# Fitting a minibinder to a DUF2087 surface

Burying a greasy side chain is favorable, but burying a polar group without a partner is costly. The target here, a DUF2087 domain-containing protein from Actinomycetes, mixed both kinds in a site made largely of loops. The structures and binding outcomes below all came from modeled complexes, and none was measured.

Target sequence: MSSRSSPPTVGRRLRLPEYADEATRALFRAFVRDGRLVTLPAKSVRRVQLLDHVAQLFEPGLRYTEPVVTRILSAVYDDHATLRRALVDHGFLSRHHGVYWRSGGTVDV

Starting 69-residue binder: QDYDIDFDGKLTPEVLEKMQSLFPEDGKGYEEAKEMLSLNFDYYKNKGDVEKFKAFYKEMIEFALEDNQ

In silico complex, binder last:
């Protein structure tokens, strides 16, 4: 039995929120197809915005092994290693001895 | 379901061991699932989030089943 209305974490795709603003809609139109990232934006502002959405695949407070991180990211981008590195480099994930956790990004209340 | 565990509301090391014992010994996916349960057990126990841990356990079952197919 899943928690309150939350979809399963593993295998999730990137989804445009129902009430997304126009900037978010434009971002998804440009970089996301069928719930998967087509390419990482070259410009840092759009790249950081998109990475924040990718970070939402990770639950704050949980710890993830690298194989599970790989599985989660592979569901949304072919080059999961580049995506994982970008999330760490931009402060969305932290790592220590092969364990990852959410250290940044937007947190819904 | 095959992996469903009925217990009285407290997250104890014995519950964790029982949950992990239901996974087959063979398979990388099952080993990762067990490791994820161990890694996050204290987080759920300390918050008293029994129902969320049950949901997390079921997600790890689905993860393991997909990894071995």
């Amino acid at each position: 039995m899943s928690s309150r209305s939350s979809p399963p974490t593993v295998g999730r795709r990137l989804r445009l929120p129902e009430y997304a603003d126009e900037a978010t809609r434009a971002l998804f139109r440009a970089f996301v197809r069928d719930g998967r990232l087509v390419t990482l934006p070259a410009k840092s502002v759009r790249r950081v915005q998109l990475l924040d959405h990718v970070a939402q695949l990770f639950e704050p407070g949980l710890r993830y092994t690298e194989p599970v991180v790989t599985r989660i990211l592979s569901a949304v981008y072919d080059d999961h290693a580049t995506l994982r590195r970008a999330l760490v480099d931009h402060g969305f994930l932290s790592r220590h001895h092969g364990v990852y956790w959410r250290s940044g990004g937007t947190v819904d209340v | 379901q095959d992996y469903d565990i009925d217990f009285d509301g407290k997250l104890t090391p014995e519950v964790l061991e029982k949950m992990q014992s239901l996974f087959p010994e063979d398979g990388k996916g099952y080993e990762e699932a067990k490791e994820m349960l161990s890694l996050n057990f204290d987080y759920y126990k300390n918050k008293g989030d029994v129902e969320k841990f049950k949901a997390f356990y079921k997600e790890m079952i689905e993860f393991a089943l997909e990894d071995n197919q």

## Helices 2 and 3 against the target's loops

The first mutant swapped binder Glu32 to Asp and Glu35 to Leu. Both helix 2 residues had touched target Thr65, Glu32 through a hydrogen bond, and Glu32 also met Pro67. Once these swaps were introduced, the binder was predicted to bind more tightly, and it became the current lead. Asp32 lay against Pro67, its bond to Thr65 appearing only in some later models. Leu35 may have suited the threonine's methyl group, though neither swap was tested alone.

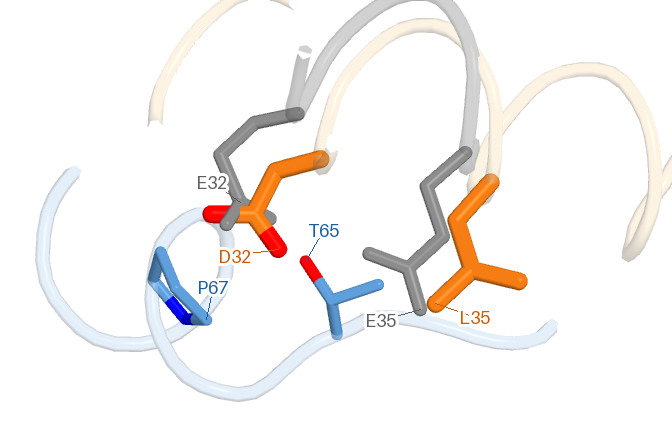
Glu32 to Asp and Glu35 to Leu by Thr65 and Pro67, with old side chains gray, new ones orange and target residues blue. In every panel, a dashed line is a polar contact in that particular model; the description keeps to bonds found in a majority of the models.

Next came binder Glu59 to Phe, on helix 3. The glutamate had touched target Pro8 and hydrogen-bonded to Thr9 and the Val10 backbone. Carrying this swap, the modeled complex appeared less stable than the current lead. The ring reached Pro8, Thr9, Val10 and Val68, but that packing apparently could not repay the lost hydrogen bonds.

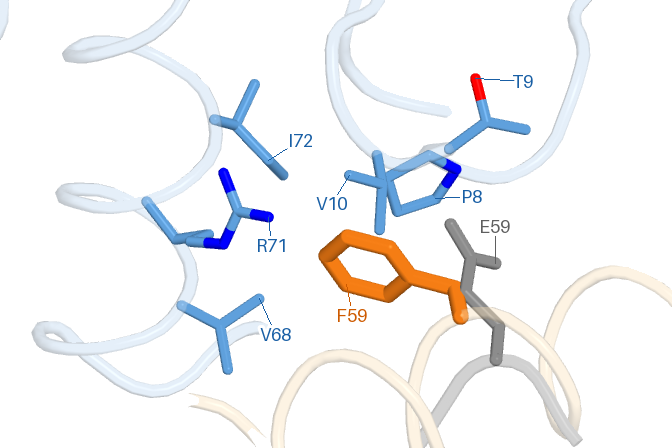
Glu59 to Phe near target Pro8, Thr9, Val10 and Val68.

Another mutant combined Glu59 to Phe with Leu39 to Val and Asn40 to Asp. Binder Leu39 had rested on target Arg63 and Val99, while Asn40 touched Leu62 and hydrogen-bonded to the Arg63 backbone. The predicted interaction lost much of its strength, and no reliable arrangement emerged. The helix 2 swaps probably added damage, since valine has less reach and aspartate lacks asparagine's donor group.

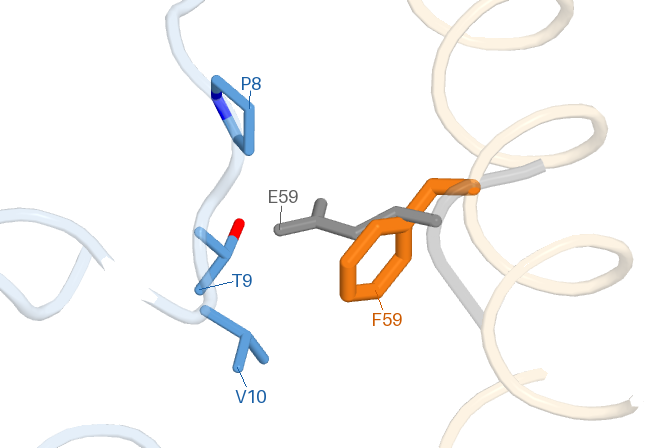
Glu59 to Phe, overlaid on the earlier pose, by target Pro8, Thr9 and Val10.

Binder Glu59 to Leu again replaced the partner of target Thr9 and Val10. The prediction was weakened binding. Leucine touched only Pro8, and binder Asp67 lost its salt bridge to target Arg71. Like phenylalanine, leucine has no side-chain atoms that could hydrogen-bond to this loop.

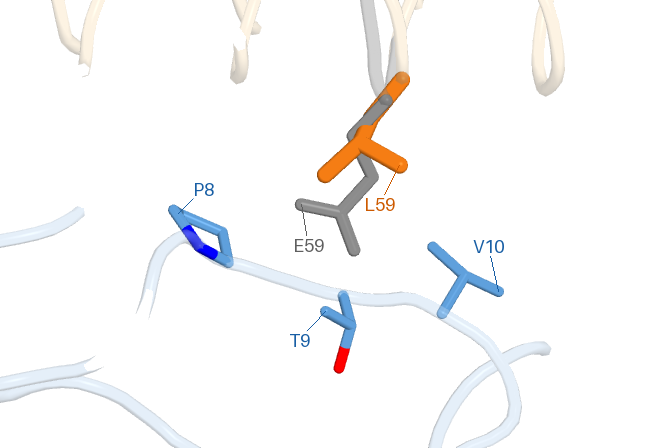
Glu59 to Leu beside target Pro8, Thr9 and Val10.

## Around target Leu62 and Val68

Binder Asn40 to Met, Tyr43 to Gln and Phe63 to Ile came together. Besides Asn40's backbone bond, these residues had supplied Tyr43's packing on target Gly61 and Leu62, its hydrogen bond to target Glu59, and Phe63's cover over Pro67, Val68 and Arg71. With these swaps in place, predicted binding fell sharply. The binder could not be placed confidently, perhaps because it had surrendered both rings and the amide.

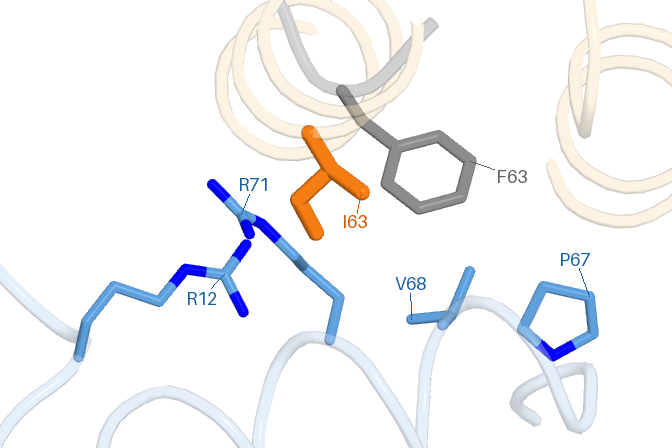
Phe63 to Ile near target Pro67, Val68 and Arg71.

The following mutant made Met36 to Phe, Asn40 to Ser and Tyr43 to Leu. Binder Met36 had lain across target Tyr64, Thr65 and Val68, and the other residues flanked Leu62. Once these were introduced, the binder was expected to be far weaker. Its position was uncertain, so crowding by the rigid phenylalanine and lost polar contacts were only possible explanations.

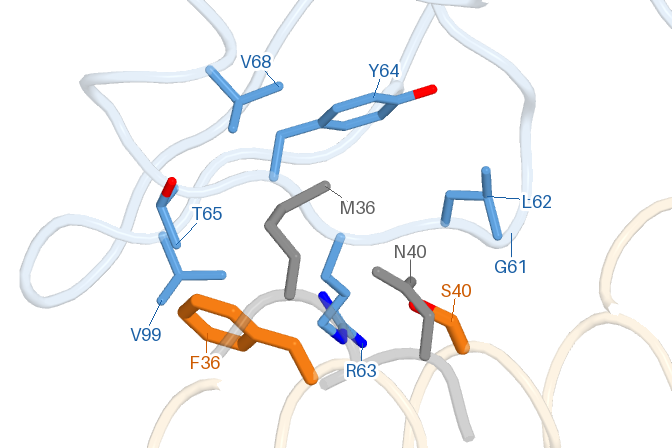
Met36 to Phe and Asn40 to Ser, overlaid on the earlier pose, along target Leu62 to Thr65 and Val68.

Binder Asp32 to Phe, Tyr44 to Arg and Phe63 to Leu altered residues touching target Pro67, Leu62 and the Val68 patch, respectively. Carrying them, the computed complex appeared far less stable, with no dependable binding geometry. A charge beside Leu62, a bulky residue 32 or a smaller residue 63 could each have contributed.

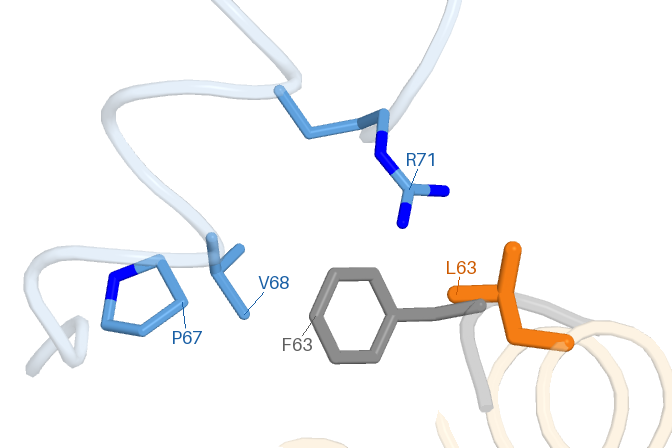
Phe63 to Leu, overlaid on the earlier pose, by target Pro67, Val68 and Arg71.

## Helix 3 and target Arg71

One mutant paired binder Lys52 to Ser with Glu66 to Pro. Lys52 had only grazed target Arg4, whereas Glu66 formed a salt bridge with Arg71. The predicted interaction kept about the strength of the current lead, which was retained. Neither new residue held a contact, and Asp67's bridge to Arg71 also vanished. Asp32 bonded to Thr65 here, but the contacts did not clearly explain this tolerance.

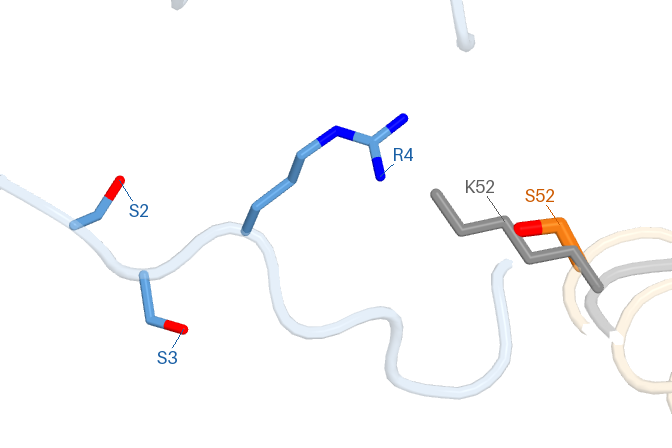
Lys52 to Ser near target Ser2, Ser3 and Arg4.

Binder Asp67 to Glu lengthened a side chain already paired with target Arg71. The prediction was improved binding, and this became the current lead. Glu67 kept the salt bridge and also packed against the arginine, although binder Glu59 lost its Val10 bond in this model. The extra methylene probably allowed a closer fit with the same charge.

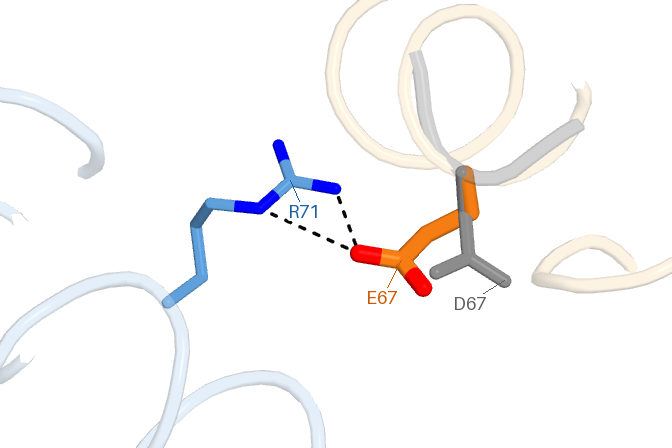
Asp67 to Glu beside target Arg71.

## The interface rim and the binder's framework

Gly29 to Ser and Tyr44 to Ile followed. Binder Gly29 sat in a loop without lasting target contact, and Tyr44 touched target Leu62. With both in place, predicted binding fell steeply. Yet Ile44 still met Leu62, and binder Lys52 gained a salt bridge to target Glu59, so the contacts did not explain the drop. The loop may have needed glycine's backbone freedom.

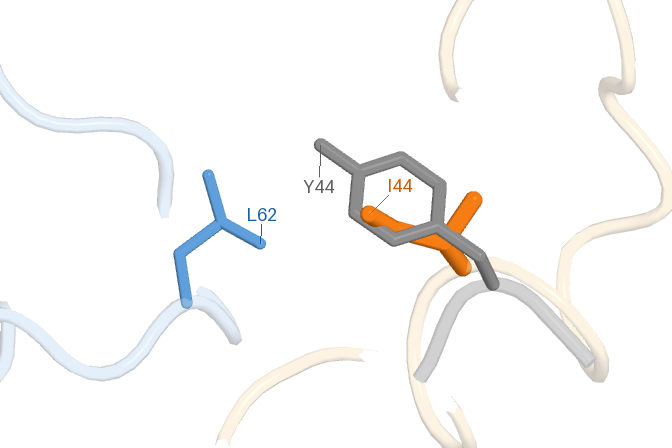
Tyr44 to Ile beside target Leu62.

The next mutant carried binder Glu59 to Gln, Met60 to Phe and Glu67 to Ile. The glutamates had held target Thr9 and Arg71, while Met60 brushed Val10. Once these swaps were introduced, the binder was predicted to be much weaker. It docked differently, and none of the new residues kept steady contact. Removing both charges or enlarging residue 60 might have displaced helix 3.

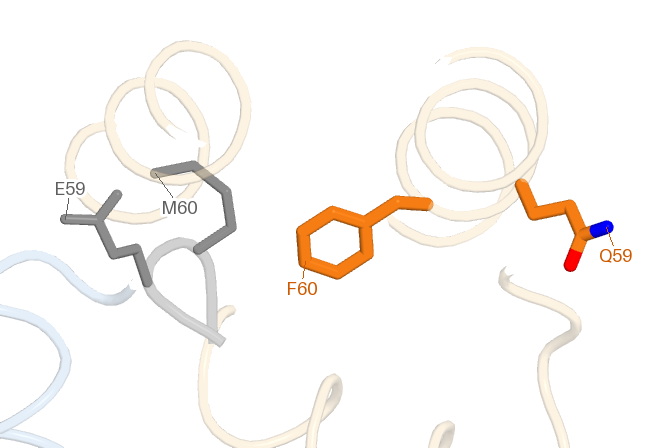
Glu59 to Gln and Met60 to Phe, with the old binder overlaid on the new pose and no target residue near enough to draw.

Binder Asp32 to Glu was then combined with Tyr43 to Phe. Asp32 had hydrogen-bonded to target Thr65, and Tyr43 to target Glu59. Carrying these swaps, the modeled complex appeared less stable. Glu32 kept its bond, while Phe43 preserved only the packing, and binder Glu59 loosened its hold on Pro8 and Thr9. The missing hydroxyl was a plausible cause, though not an isolated one.

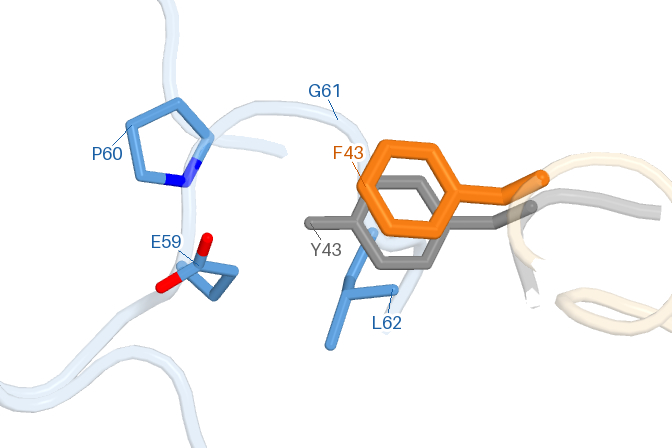
Tyr43 to Phe by target Glu59, Pro60, Gly61 and Leu62.

Gly29 to Ser and Tyr44 to Ile, beside target Leu62, returned with Ile5 to Val, at a binder loop position lacking steady target contact. The predicted interaction lost strength against the current lead, though less than with the pair alone. Ile44 met Leu62 and the Lys52 bridge reappeared, but Tyr43 lost its bond to target Glu59. Ser29 remained a suspect.

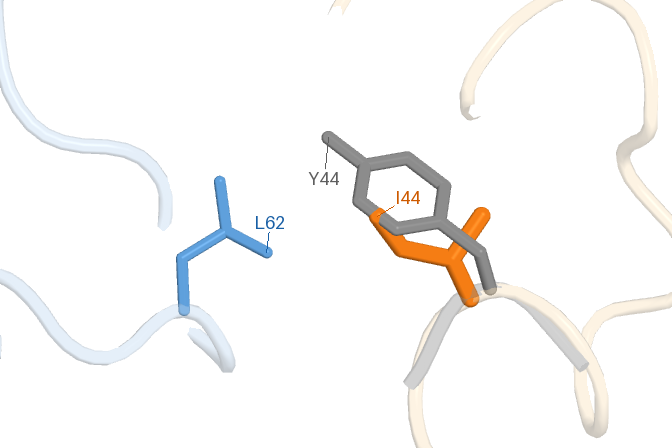
Tyr44 to Ile by target Leu62, in the mutant with Val5 and Ser29.

A related mutant combined Ile5 to Val, Leu22 to Gln and Tyr44 to Ile. Binder Leu22 lay in helix 1, and only Tyr44 had steadily touched the target, at Leu62. The prediction was improved binding, making this the current lead. Ile44 packed on Leu62, and Lys52 bridged to target Glu59. The weaker Ile44 mutants had shared both features, so keeping Gly29 or adding Gln22 presumably made the difference, perhaps through the binder's own fold.

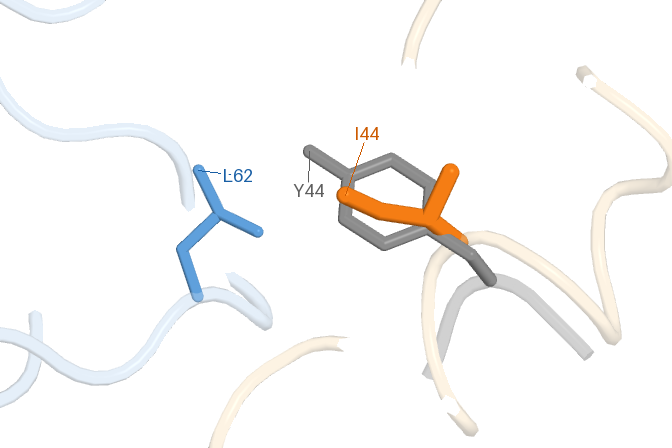
Tyr44 to Ile by target Leu62, in the mutant with Val5 and Gln22.

## Helix 2 and its polar contacts

Binder Asp32 to Ala trimmed a residue that hydrogen-bonded to target Thr65 and touched Pro67. With alanine in place, predicted binding fell sharply. The Pro67 contact survived, but the hydrogen bond did not, suggesting that this position needed an acceptor, which both Asp and Glu had offered.

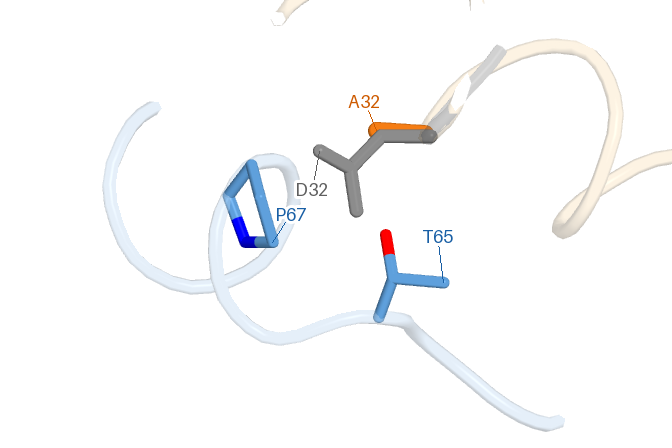
Asp32 to Ala by target Thr65 and Pro67.

Binder Asn40 to Ser was also tried with Asp49 to Ala. Asn40 had bonded to the target's Arg63 backbone, whereas Asp49, in a loop, scarcely met Ser6. Once both were introduced, the binder was predicted to be far weaker, with no trustworthy placement. Serine was probably too short for that bond. Every mutant lacking Asn40 had fared similarly, although each carried other swaps.

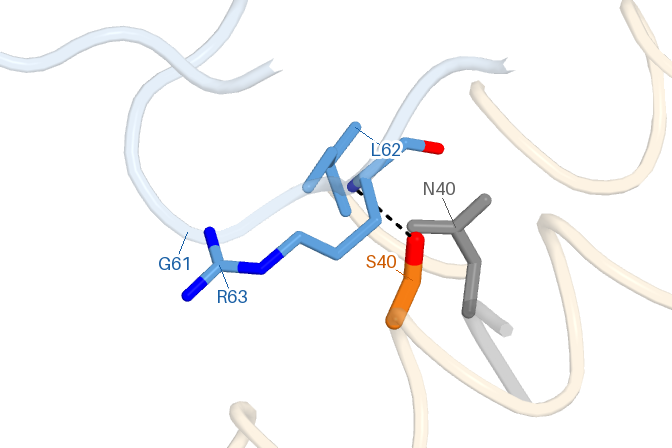
Asn40 to Ser near target Gly61, Leu62 and Arg63.

## What the predictions favored at this site

The best design carried Ile5 to Val, Leu22 to Gln, Glu32 to Asp, Glu35 to Leu, Tyr44 to Ile and Asp67 to Glu. It was predicted to bind far better than the starting binder, with a confidently modeled interface.

Final sequence: QDYDVDFDGKLTPEVLEKMQSQFPEDGKGYEDAKLMLSLNFDYIKNKGDVEKFKAFYKEMIEFALEENQ

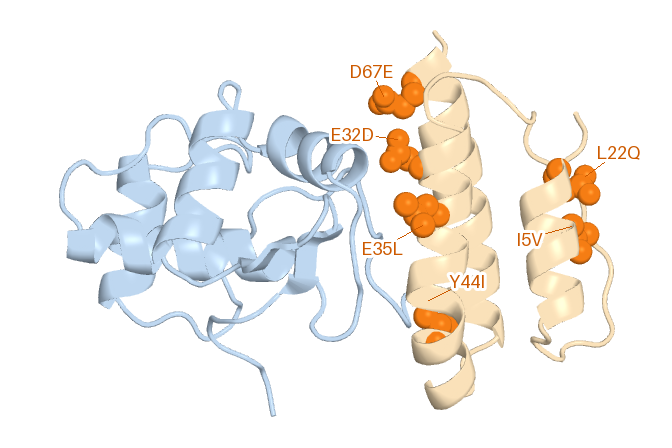
The final complex, with the target pale blue, the binder pale orange and side chains that differ from the start as orange spheres.

The predictions favored a nonpolar center: binder Leu35, Met36, Leu39 and Ile44 along the target's Leu62 to Thr65 stretch, and aromatic Phe63 over Pro67 and Val68. Around it they favored well-placed polar groups: Asp32 for Thr65, Asn40 for the Arg63 backbone, Tyr43's ring and hydroxyl by the Glu59 to Leu62 loop, binder Glu59 for Thr9 and Val10, and the longer acid Glu67 for Arg71.

Evidence was clearest at binder positions 32, 59 and 67, where swaps were tested singly. The models argued against replacing the acids at 32 and 59 with nonpolar side chains and, less directly, against disturbing Gly29, Asn40, Tyr43 or Phe63.